The target is a VOC domain-containing protein from the Terrabacteria group.

Target sequence: MSVMTVPAINSVAWFEFGTNQPEKVKEFYGELFDWKYVLNTNTPGVTYHSVMTPGAQQPAGGVWDSEGGFPDYAVFYVVVQDVAATVARAERLGAEVLMAPVSDSAGFTFARLRDTAGNHFGVFSAPAR

Starting antibody Fv, numbered sequentially along each chain: VH: EVQLVQSGAEVKKPGESLKISCKGSGYTFTDFALGWVRQMPGKGLEWMGLIFPKKSRTEYSPSFQGQVTISADKSITTAYLQWSSLKASDTAMYYCARAQPSDDDDGPSWGQGTLVTVSS VL: DIVMTQTPLSSPVTLGQPASISCRSSQSPKSMFSPILRSWLQQRPGQPPRLLIYEISSRASGVPDRFSGSGAGTDFTLKISRVEAEDVGVYYCMQTEHRSSTFGGGTKVEIK

Every structure and outcome described here is a computed prediction, and none comes from an experiment.

## Step 1: VH K54R

VH K54R is flagged as having little predicted effect on affinity. In CDR-H2, K54 hydrogen-bonds to the backbone of target N20. Arginine keeps that bond and adds a salt bridge to target D65, but the extra pairing brings no clear benefit, and the starting design remains the running best.

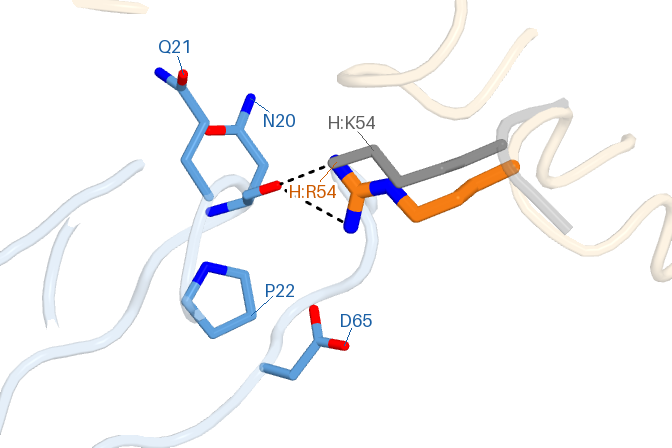
VH K54R beside target N20, Q21, P22 and D65, with the old side chain gray, the new one orange and target residues blue. In every panel, a dashed line is a polar contact in that particular model; the text goes by what most predictions agree on, which may be fewer bonds.

## Step 2: VL F33I

The VL F33I variant is predicted to bind much like the running best. In CDR-L1, F33 rests against target T43, V46 and Y48, and isoleucine exchanges T43 for W64. VL M32 and P35 gain contacts with target D104 and R112 respectively, while VL H98 loses its hydrogen bond to the target S66 backbone. The patch seems to accept either hydrophobic side chain, and F33 stays.

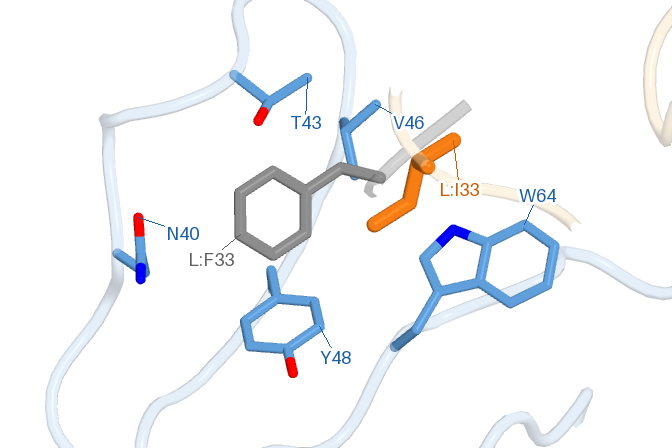
VL F33I with target N40, T43, V46, Y48 and W64.

## Step 3: VH F52H/VL T96Y

In the VH F52H/VL T96Y variant, predicted recognition of the target is poorer. Histidine preserves the CDR-H2 packing against target E67 and adds a hydrogen bond to its backbone. In CDR-L3, tyrosine presses against target G69, which threonine only grazes.

VH K55 gains a salt bridge to target E67, but VL H98 loses both its packing against target W64 and its bond to the S66 backbone. Those losses may outweigh the gains, though neither mutation can be blamed alone. Both are dropped.

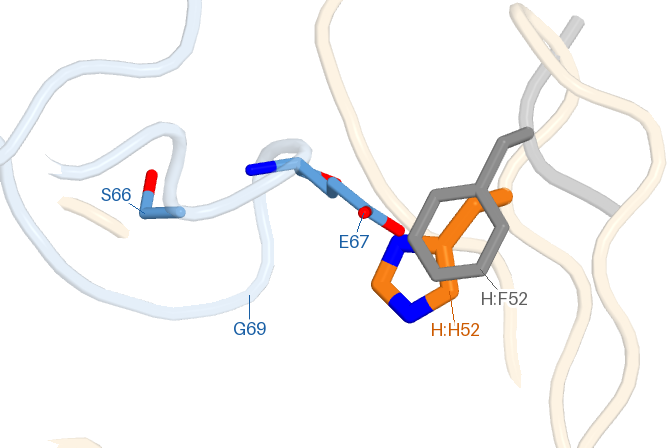
VH F52H with target S66, E67 and G69.

## Step 4: VL S58D

The prediction for VL S58D is little change in affinity. Aspartate turns a CDR-L2 hydrogen bond with target R114 into a salt bridge. The cost of stripping water from the charges may offset their attraction, and serine is retained.

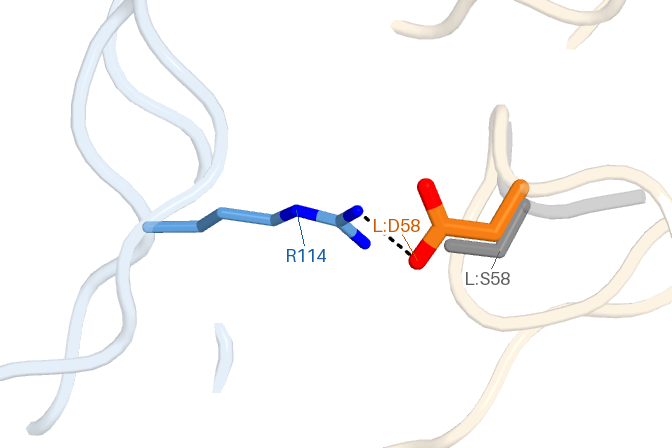
VL S58D beside target R114, with the old binder overlaid on the new pose.

## Step 5: VH A99G/VL R99N

The VH A99G/VL R99N variant is modelled as binding about as well as the running best. In CDR-H3, alanine has no consistent contact, and glycine just brushes target G68. In CDR-L3, asparagine gives up arginine's hydrogen bond to the target G45 backbone, and VL H98 loses its packing against target W64. These contacts appear dispensable here, but neither mutation is kept.

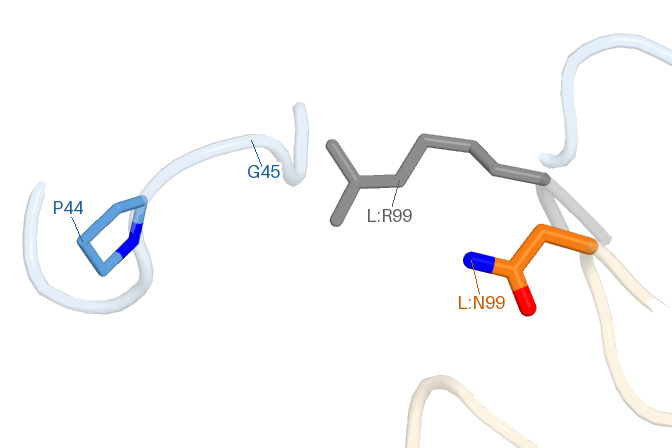
VL R99N with target P44 and G45.

## Step 6: VH P101I

With VH P101I, predicted recognition of the target is essentially unchanged. Proline and isoleucine both only skim target P71 from CDR-H3, so the larger hydrophobic group seems to find nothing more to cover. The running best stands.

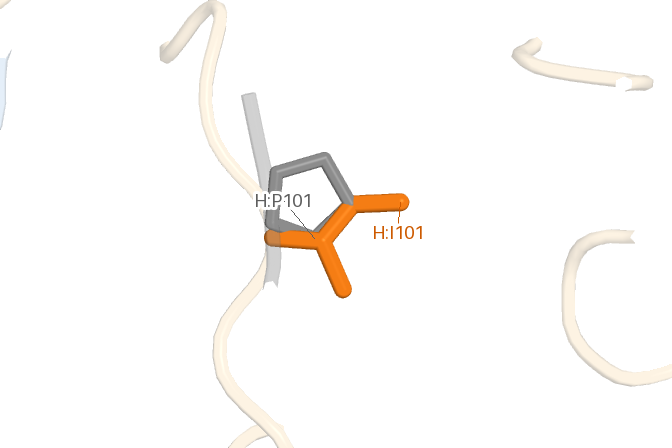
VH P101I, with no target residue near enough to be drawn.

## Step 7: VL L37S

VL L37S is flagged as roughly neutral for computed affinity. In CDR-L1, leucine lies against target F70 and P71, whereas the small, polar serine reaches only F70. Contact with P71 from this position appears to matter little, and the mutation is set aside.

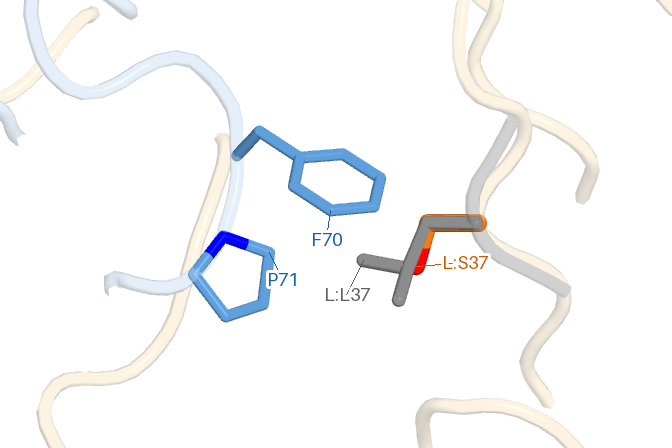
VL L37S with target F70 and P71.

## Step 8: VH A99L/VL S58D

The VH A99L/VL S58D variant is expected to bind on a par with the running best. Despite its size, leucine finds no lasting target contact, just like alanine. Aspartate again replaces the hydrogen bond to target R114 with a salt bridge, and the outcome echoes step 4. Neither mutation is carried forward.

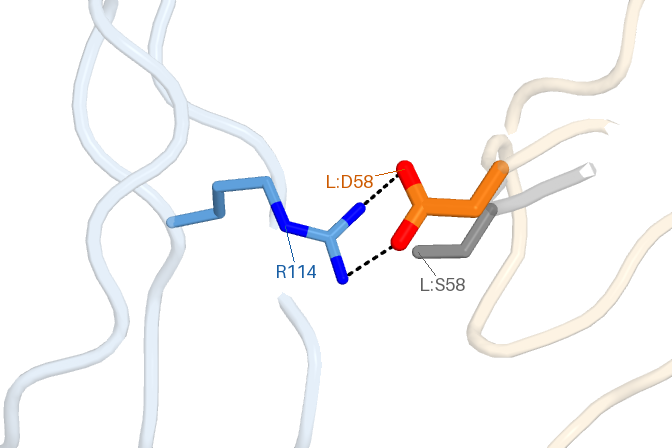
VL S58D beside target R114.

## Step 9: VH D31L

In the VH D31L variant, predicted recognition of the target is better. This CDR-H1 position hydrogen-bonds to target N20 through its own backbone, and the bond survives. Aspartate packs against target N20 and Q21, and leucine only against Q21, so the contacts do not explain the gain. An uncharged side chain may simply be cheaper to bury here. This variant becomes the running best.

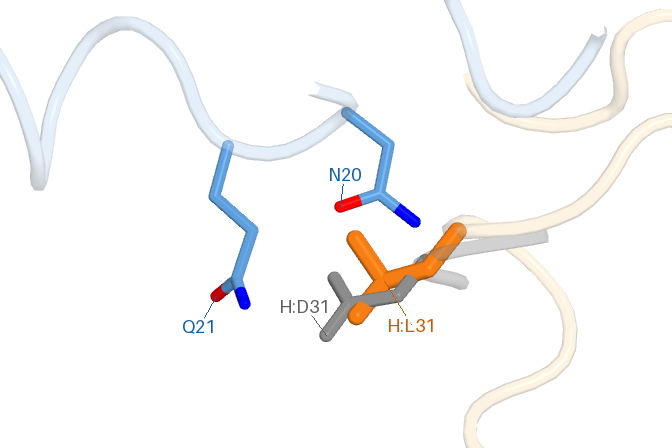
VH D31L with target N20 and Q21.

## Step 10: VL R99G

The prediction for VL R99G is no clear shift in affinity. Arginine's hydrogen bond to the target G45 backbone disappears, and glycine forms a main-chain hydrogen bond with the backbone of target G69. As in step 5, the arginine seems inessential, though it stays in the running best.

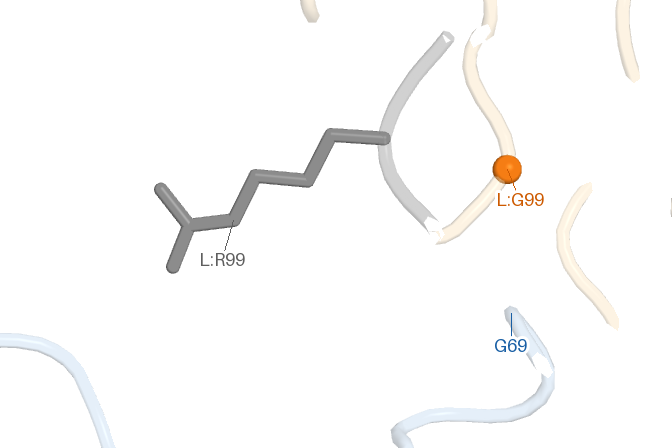
VL R99G beside target G69, with the old binder overlaid on the new pose.

## Step 11: VH K54R/VL E97T

The VH K54R/VL E97T variant is predicted to bind more strongly than the running best. VH R54 trades lysine's bond to the target N20 backbone for a salt bridge to target D65. Its neighbour VH K55 also pairs with D65 and hydrogen-bonds to target T47. In CDR-L3, position 97 only grazes target G69 before and after. VL M32 gains target V102, while VL P35 loses target W64 and VL S57 loses its bonds to target E96 and R114.

Better charge pairing around D65 could help, as could removing a negative charge near this acidic stretch. However, K54R is neutral in step 1, without D31L, and E97T is never tested alone, so the credit cannot be divided. Both are carried forward.

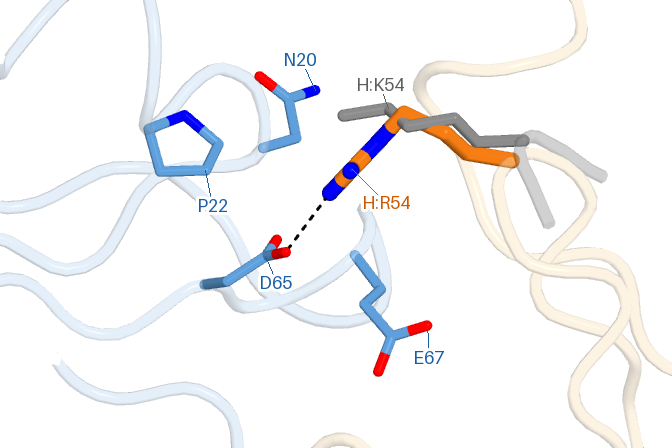
VH K54R with target N20, P22, D65 and E67.

## Step 12: VH P101G

With VH P101G, modelled recognition of the target improves. Glycine, like proline, hardly reaches target P71, so direct contact offers no explanation. Since isoleucine makes no difference in step 6, removing proline is probably not enough. Glycine's greater backbone freedom may let CDR-H3 settle more comfortably. The mutation joins the running best.

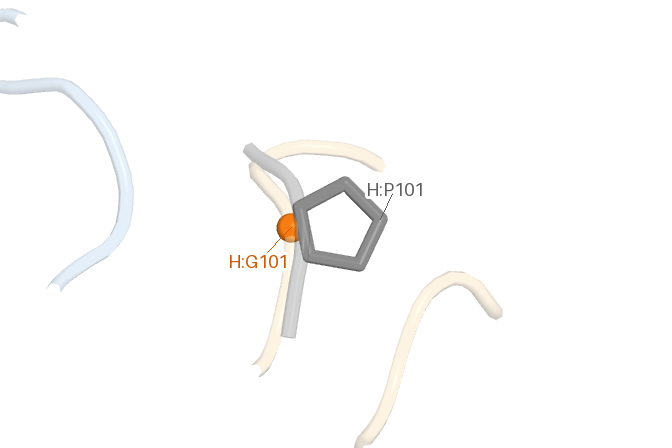
VH P101G, with no target residue close enough to appear.

## Step 13: VH Q100F

VH Q100F is flagged for a predicted loss of affinity. In CDR-H3, glutamine sits against target P71, while phenylalanine spreads across G69, F70 and P71. VH K55 also gains packing against target E67. The added contacts do not account for the loss, though a rigid ring might strain the fit between the loops. Glutamine stays.

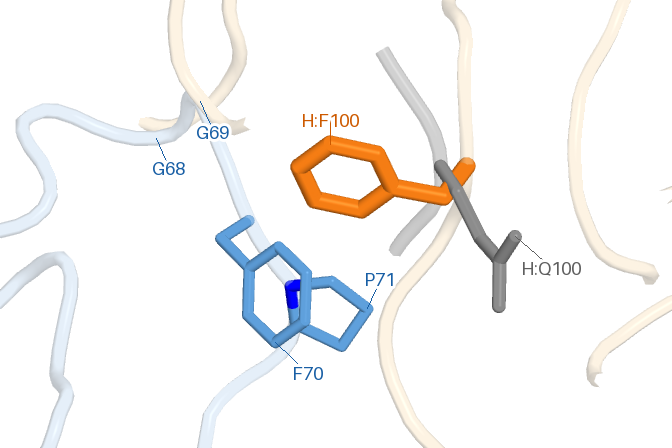
VH Q100F with target G68, G69, F70 and P71.

## Step 14: VH F52K

The VH F52K variant is about level with the running best in predicted binding. Lysine lies against target E67 as phenylalanine does, without forming a salt bridge. VH K55 and R57 gain packing against E67, and R57 also against target G45, while VH A99 loses its contact with target G69. These shifts may cancel out, and F52 is retained.

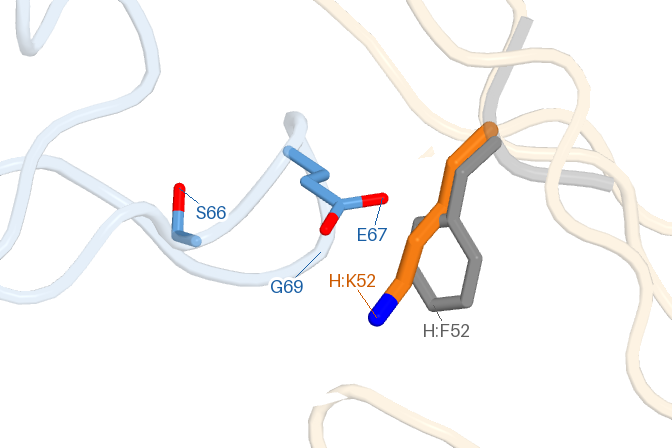
VH F52K with target S66, E67 and G69.

## The final design and the target's preferences

The best design overall comes from step 12 and carries VH D31L/K54R/P101G and VL E97T. It is predicted to bind far better than the starting design, with moderate confidence in the modelled interface.

Final sequence: VH: EVQLVQSGAEVKKPGESLKISCKGSGYTFTLFALGWVRQMPGKGLEWMGLIFPRKSRTEYSPSFQGQVTISADKSITTAYLQWSSLKASDTAMYYCARAQGSDDDDGPSWGQGTLVTVSS VL: DIVMTQTPLSSPVTLGQPASISCRSSQSPKSMFSPILRSWLQQRPGQPPRLLIYEISSRASGVPDRFSGSGAGTDFTLKISRVEAEDVGVYYCMQTTHRSSTFGGGTKVEIK

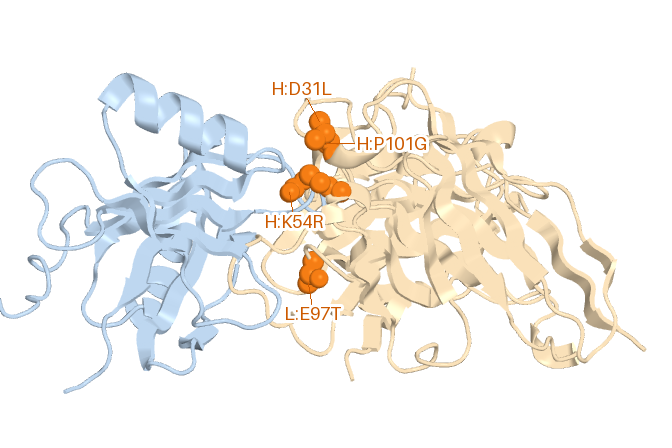
The whole final complex, with the target pale blue, the binder pale orange and side chains that differ from the start as orange spheres.

The predictions favor a binder that meets the target's acidic residues with positive charge. VH R54 and K55 pair with target D65, and VH R57 with target E67, against which either phenylalanine or lysine at VH 52 can pack. VL E55 supplies the opposite charge for target R114.

CDR-L1 provides most of the hydrophobic contact. VL M32 covers target V102 and F110, VL F33 meets target V46, Y48 and W64, and VL P35 and L37 share target F70. Isoleucine at VL 33 and serine at VL 37 are each tolerated. The backbones of VH L31, VH A33 and VL I36 hydrogen-bond to target N20, G68 and L98 respectively, so their placement is probably worth preserving.

The clearest predicted preferences are leucine over aspartate at VH 31 and glycine over proline at VH 101, with VH R54 and VL T97 supported only as a pair. A further salt bridge to target R114 from VL 58 offers no computed advantage. The predictions argue against phenylalanine at VH 100 and the VH F52H/VL T96Y combination, both of which add an aromatic ring beside target G69.